Student: The target is an anti-sigma factor antagonist from Kitasatospora: MIVCTGELDVHTAPHLDRQLGWALAIRPAPAILLVDLQEVSFMDSTGLNSLLTARREADRHGVLLALAHPGPQVTRLLELTGTAALFPLSPRPPRPQHPD

The starting design is a 78-residue minibinder: MEIRLRFETIEQAVSYVRAVARRVVEEGGDLEDFELTLIAEDGRIFHFPLREAEERIARLMRRYPRAFLSFRRRPRPR

Backbone model:
């Protein structure tokens, strides 16, 4: 699981690209690469392109790239661009904010 | 922007660390310029250089199987 915090834009996308690439080099390959977006406050088209590129690479390796908990701004971007259907959404519960 | 990673198995975590170290060397980098941070669920934090990371991760994740890893480049003042 990869947890991103902050903004996904032209300034941060290269860091995300690098981390996703290293995660896809894991052996044995995971069935699912989960990207948790709950703490991502903003994503632009550059950030979205990084996720799309990673999805294609994951698919080439037999890995499903899934998103978890995109916030309202990210969700709207995915809908406006027509790309939401390309990313499975994880049914996993949100990370606990108040662990018991 | 911060990125943290959690792995389902120790084997996957070790494989990730190997992939990072291999890529740093292939790009002409120095393993001493990079560090990993292990963040345990109880809030404990462990820092170690990338060169030591494989052995450290294998040991620490037996105690903290749900820990997050964070990778960063650290500048070394001279």
């Amino acid at each position: 699981m990869i947890v991103c915090t902050g903004e996904l834009d032209v300034h941060t996308a290269p860091h995300l690209d690098r981390q996703l690439g290293w995660a896809l080099a894991i052996r044995p390959a995971p069935a699912i690469l989960l990207v948790d977006l709950q703490e991502v406050s903003f994503m632009d088209s550059t950030g979205l392109n990084s996720l799309l590129t990673a999805r294609r690479e994951a698919d080439r390796h037999g890995v499903l790239l899934a998103l978890a908990h995109p916030g309202p701004q990210v969700t709207r971007l995915l809908e406006l661009t027509g790309t939401a259907a390309l990313f499975p959404l994880s049914p996993r519960p949100p990370r606990p904010q108040h662990p018991d | 922007m911060e990125i943290r990673l959690r792995f389902e198995t120790i084997e996957q975590a070790v494989s990730y660390v190997r992939a990072v170290a291999r890529r740093v060397v292939e790009e002409g980098g120095d393993l001493e310029d990079f560090e990993l941070t292990l963040i345990a669920e109880d809030g404990r934090i462990f820092h170690f250089p990338l060169r030591e990371a494989e052995e450290r991760i294998a040991r620490l994740m037996r105690r903290y199987p749900r820990a997050f890893l964070s990778f960063r480049r650290r500048p070394r003042p001279r």

Where do they meet?

Tutor: The binder's first strand pairs with target Met1, Val3 and Thr5, while its first helix lies against target Trp22 and the loop from Ile26 to Pro28. All structures and outcomes here are computed, not measured.

Student: The start is our running best. Would R4M+L5N be a step backward?

Tutor: Yes, predicted binding worsens greatly. Binder Arg4 originally pairs its backbone with target Val3, and Leu5 rests against target Ile2. The variant has no reliable placement, perhaps partly because polar asparagine suits that greasy contact poorly.

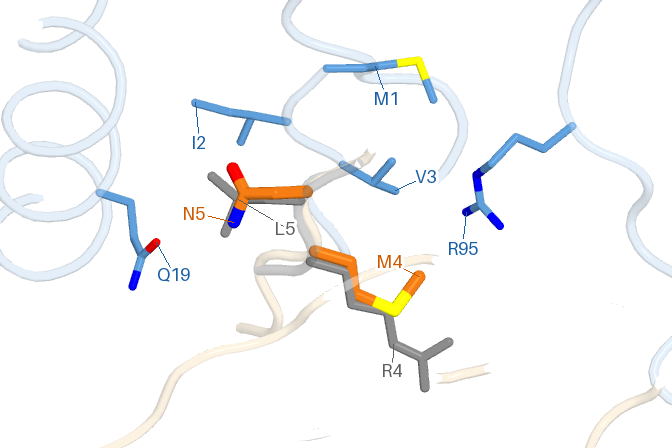
R4M+L5N near target Ile2 and Val3, with old side chains gray, new ones orange and target residues blue. Dashes in these pictures mark polar contacts in a single prediction; a bond that most other predictions lack is treated as absent in the text.

Student: If I3V+L5N were built, would it beat the running best?

Tutor: Probably not; it is predicted to fall short. Binder Ile3 touches target His15, Leu16 and Gln19, and valine has less reach. But binder Leu5 changes too and the new pose is uncertain, so neither mutation takes the blame alone.

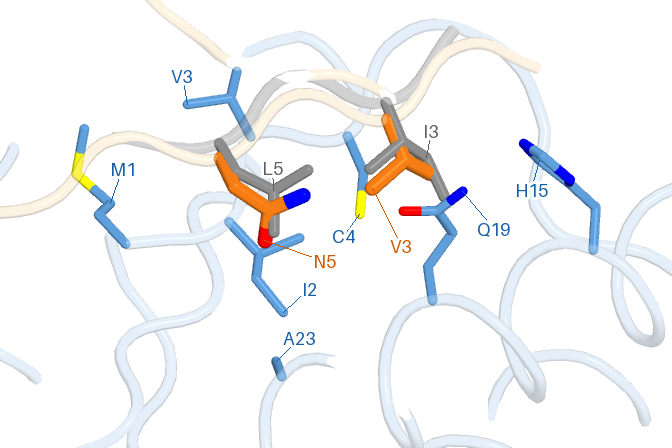
I3V+L5N near target Ile2, His15 and Gln19.

Student: Should R4N+F7L bind worse than the running best?

Tutor: Yes, far worse, by prediction, with no dependable pose. Asparagine may weaken the binder strand beside target Val3, while leucine offers target Ile26 less surface than binder Phe7 does.

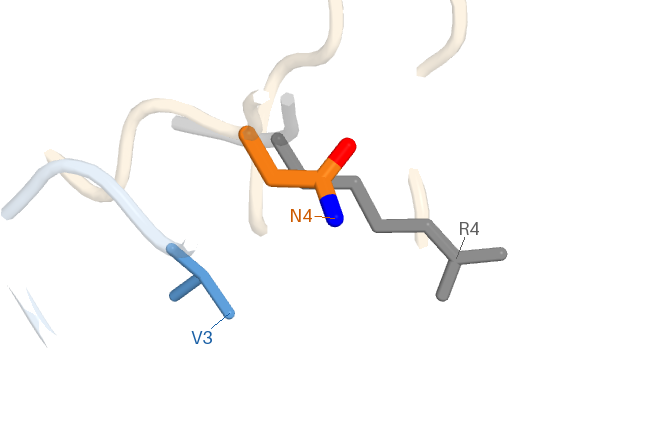
R4N beside target Val3.

Student: Does E2L+L5Y+R6L bind better or worse?

Tutor: Worse; computed binding drops sharply. Binder Glu2 and Arg6 pair with target Thr5 and Met1, flanking Leu5's contact with target Ile2. Leucines could make the same backbone bonds, so without a trustworthy pose the cause stays open.

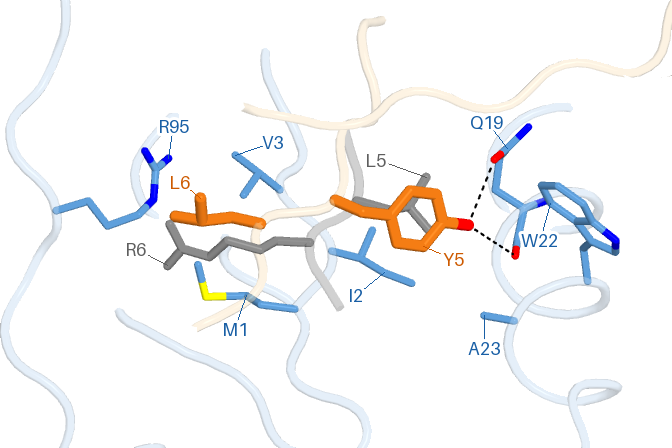
L5Y+R6L near target Met1, Ile2 and Gln19.

Student: Does L5F+Q12R damage the interface?

Tutor: Yes, modelled binding suffers. Binder Leu5 and Gln12 sit against target Ile2 and Ile26, respectively. Larger replacements may fit less easily, though their placement is uncertain.

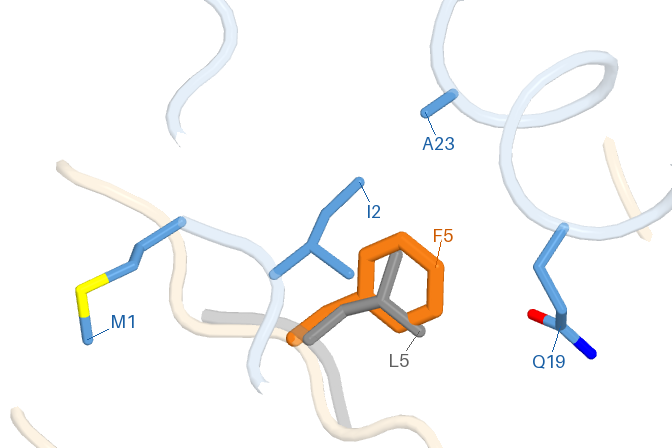
L5F near target Ile2 and Gln19.

Student: Would R4K+F7N be a step backward?

Tutor: Yes, a large predicted one, leaving the pose unresolved. Lysine preserves binder Arg4's charge, so losing Phe7's ring against target Ile26 is the likelier culprit, although this trial cannot separate them.

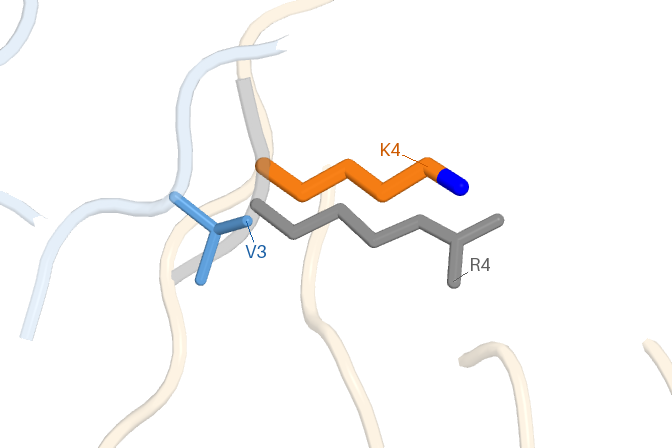
R4K beside target Val3.

Student: Would E2I+Y16P+F68Y beat the running best?

Tutor: Probably not; it is expected to fall far short, with no convincing placement. Binder Tyr16 hydrogen-bonds to target Gln19 and touches Trp22 and Ile26. Proline removes that side chain and may disrupt the helix. The other mutations, facing target Thr5, Met1 and Val3, could contribute.

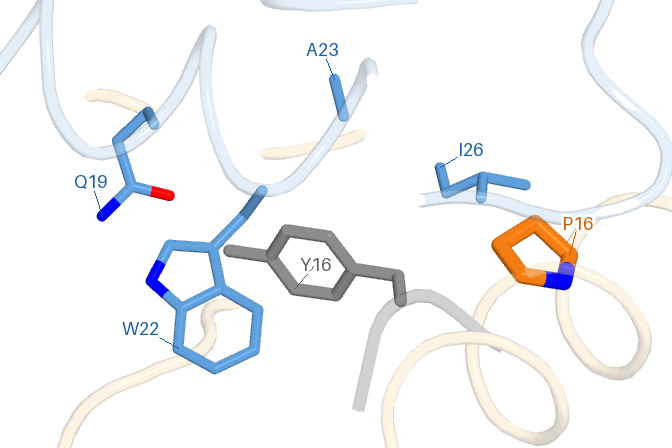
Y16P near target Gln19, Trp22 and Ile26.

Student: Should E2R+A19V bind worse than the running best?

Tutor: No, it is predicted to bind far better and becomes the running best. Binder Arg2 keeps the backbone bond to target Thr5. Where Ala19 only grazes target Trp22 and Ala25, Val19 nestles against both, plausibly filling a hydrophobic gap. Binder Gln12 also gains packing and a hydrogen bond to the backbone at target Pro28. Neither mutation can take the credit alone.

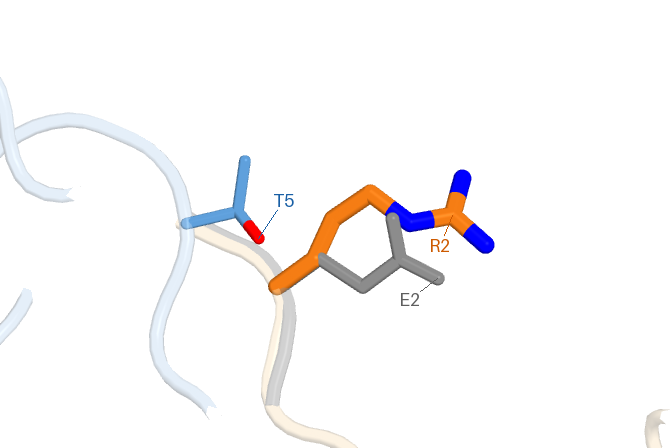
E2R beside target Thr5.

Student: Does the L5F+E11Q variant bind the target better or worse than the running best?

Tutor: Worse; predicted binding drops. Binder Phe5 keeps target Ile2 and adds Gln19, while binder Gln11 touches target Pro28 as glutamate does. These contacts do not explain the decline.

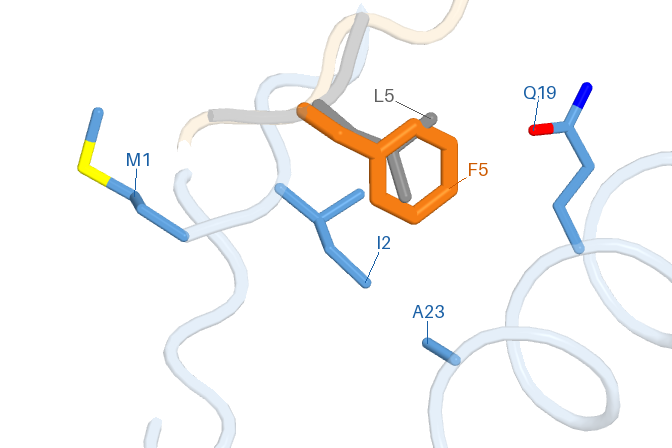
L5F near target Ile2, Gln19 and Ala23.

Student: Does V20W+F68W damage the interface?

Tutor: Yes, modelled binding suffers badly. Binder position 20 still touches target Trp22, position 68 still covers target Met1 and Val3, and Tyr16 gains target Ala23. Two bulky rings may strain the fit, though the contacts show no loss.

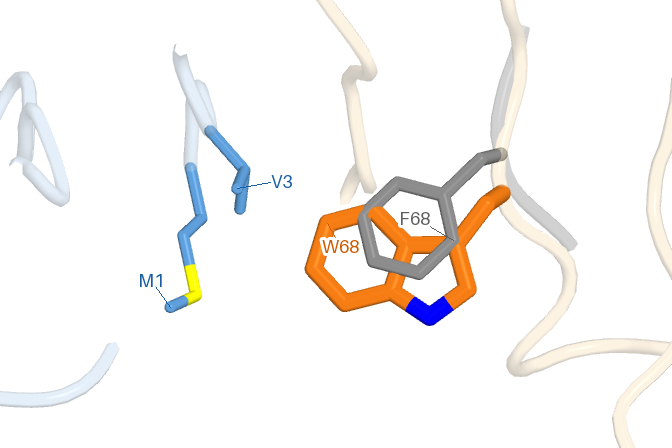
F68W beside target Met1 and Val3.

Student: Would V17A+R63L be a step backward?

Tutor: No, a predicted step forward, and both mutations join the running best. These positions, in the binder's first and second helices, have no persistent target contact before or after, and binder Ser15 loses packing against target Arg27. Any benefit may come indirectly, through the binder's fold.

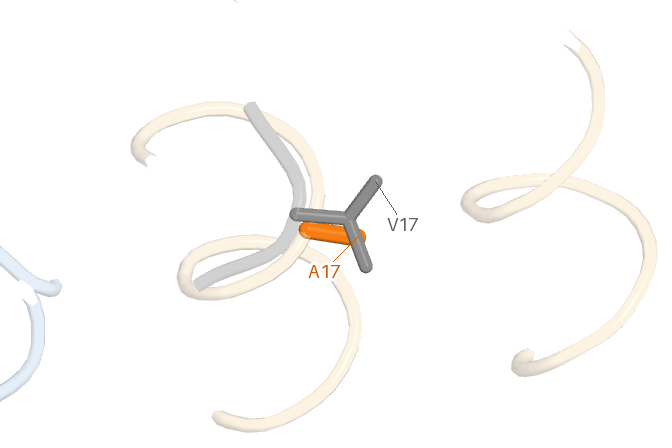
V17A, with no target residue close enough to draw.

Student: Would R23S+F68L beat the running best?

Tutor: Probably not; they come out about even in prediction, so the running best stays. Binder Ser23 retains arginine's packing against target Trp22 and adds a hydrogen bond to it, while Arg6 gains packing against target Met1. However, Leu68 loses target Met1 and only brushes Val3, and the running best's salt bridge from binder Arg4 to target Glu39 disappears. Gains and losses may cancel.

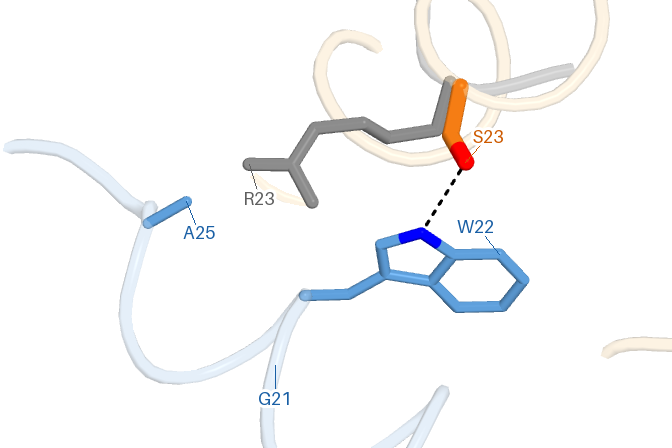
R23S near target Gly21, Trp22 and Ala25.

Student: Should F7I+Q12W bind worse than the running best?

Tutor: Yes, much worse is the prediction. Binder Phe7 and Gln12 both touch target Ile26, and Gln12 hydrogen-bonds to target Pro28's backbone. Isoleucine and tryptophan may fit this loop poorly, but no credible pose emerges to check.

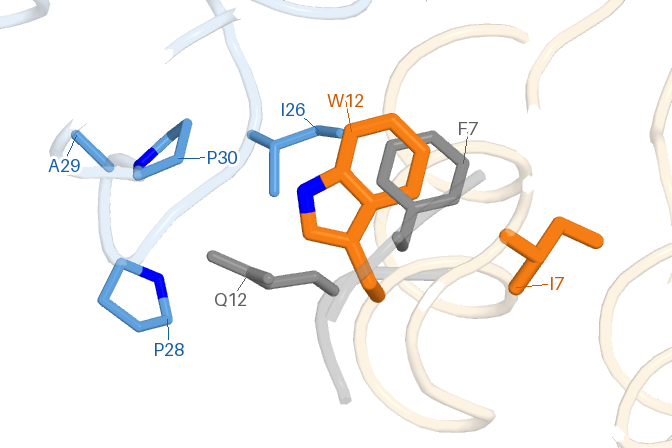
F7I+Q12W near target Ile26 and Pro28.

Student: Does V20A+R23S+R76P bind better or worse?

Tutor: Better; computed binding improves, and all three enter the running best. Binder Ala20 and Ser23 both stay against target Trp22, with serine adding a hydrogen bond, although Tyr16 loses target Ile26. Smaller neighbors may accommodate the tryptophan more comfortably. Binder loop position 76 makes no lasting target contact either way, yet could contribute indirectly.

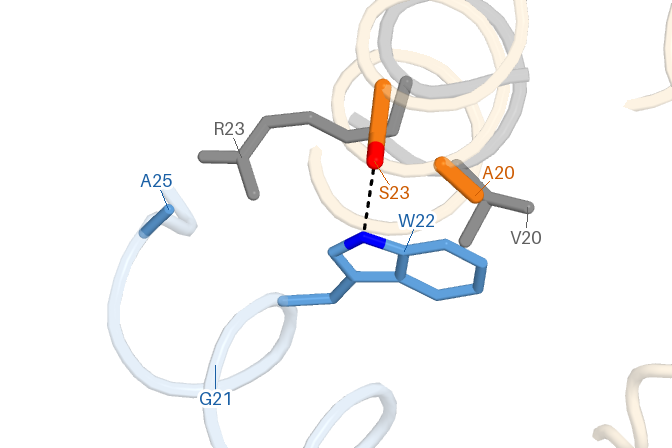
V20A+R23S near target Trp22 and Ala25.

Student: Does R6E+E11R damage the interface?

Tutor: Yes, binding is expected to suffer. Binder Glu6 keeps its backbone bond to target Met1 and gains a salt bridge with target Arg95. Binder Arg11 still touches target Pro28, and Arg4 gains packing against target Val3. But binder Arg66 now lies near target Arg95, where repulsion may outweigh those gains.

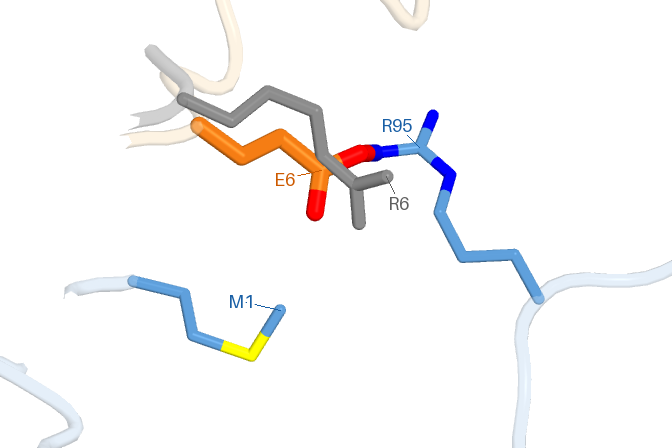
R6E near target Met1 and Arg95.

Student: Would S23T+F71L be a step backward?

Tutor: Yes, predicted binding worsens. Binder Thr23 keeps the hydrogen bond and packing with target Trp22, which Leu71, on the binder's fourth strand, also still touches. The contacts leave this unexplained, though leucine may match the indole less well than a flat ring.

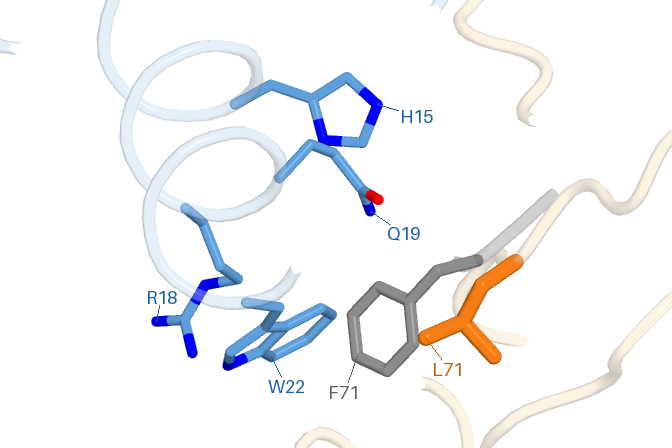
F71L near target Gln19 and Trp22.

Student: Which design is best overall?

Tutor: The one carrying E2R+V17A+A19V+V20A+R23S+R63L+R76P, confidently modelled and predicted to bind far better than the start: MRIRLRFETIEQAVSYARVAARSVVEEGGDLEDFELTLIAEDGRIFHFPLREAEERIARLMRLYPRAFLSFRRRPPPR

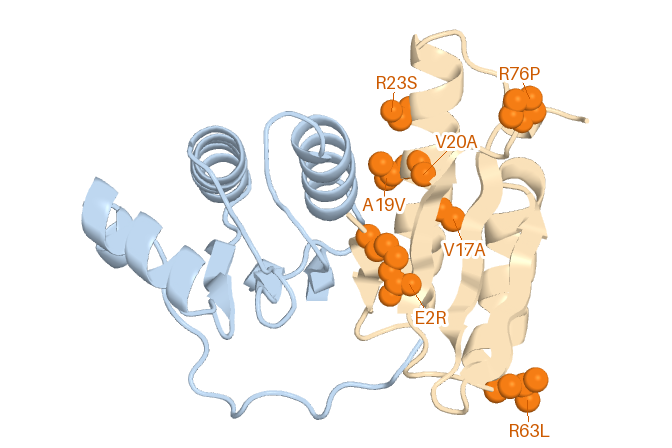
The final complex, with the target pale blue, the binder pale orange and mutated side chains as orange spheres.

Student: What does this target want from a binder?

Tutor: The predictions favor a strand whose positions 2, 4 and 6 pair with target Thr5, Val3 and Met1. All three are arginine in the best design, with Arg4 reaching target Glu39. Hydrophobic binder Met1, Ile3, Leu5 and Phe68 pack around that pairing, while Phe7, Gln12 and Ser15 hold the target loop, the latter two through hydrogen bonds to its backbone.

Around target Trp22, they favor aromatic binder Tyr16 and Phe71, compact hydrophobic Val19, small Ala20 and hydrogen-bonding Ser23. They disfavor replacing binder Leu5 or Phe7, proline at 16, bulk at 12 or 20, and more positive charge near target Arg95. Since every trial combines mutations, each single-position preference remains an inference.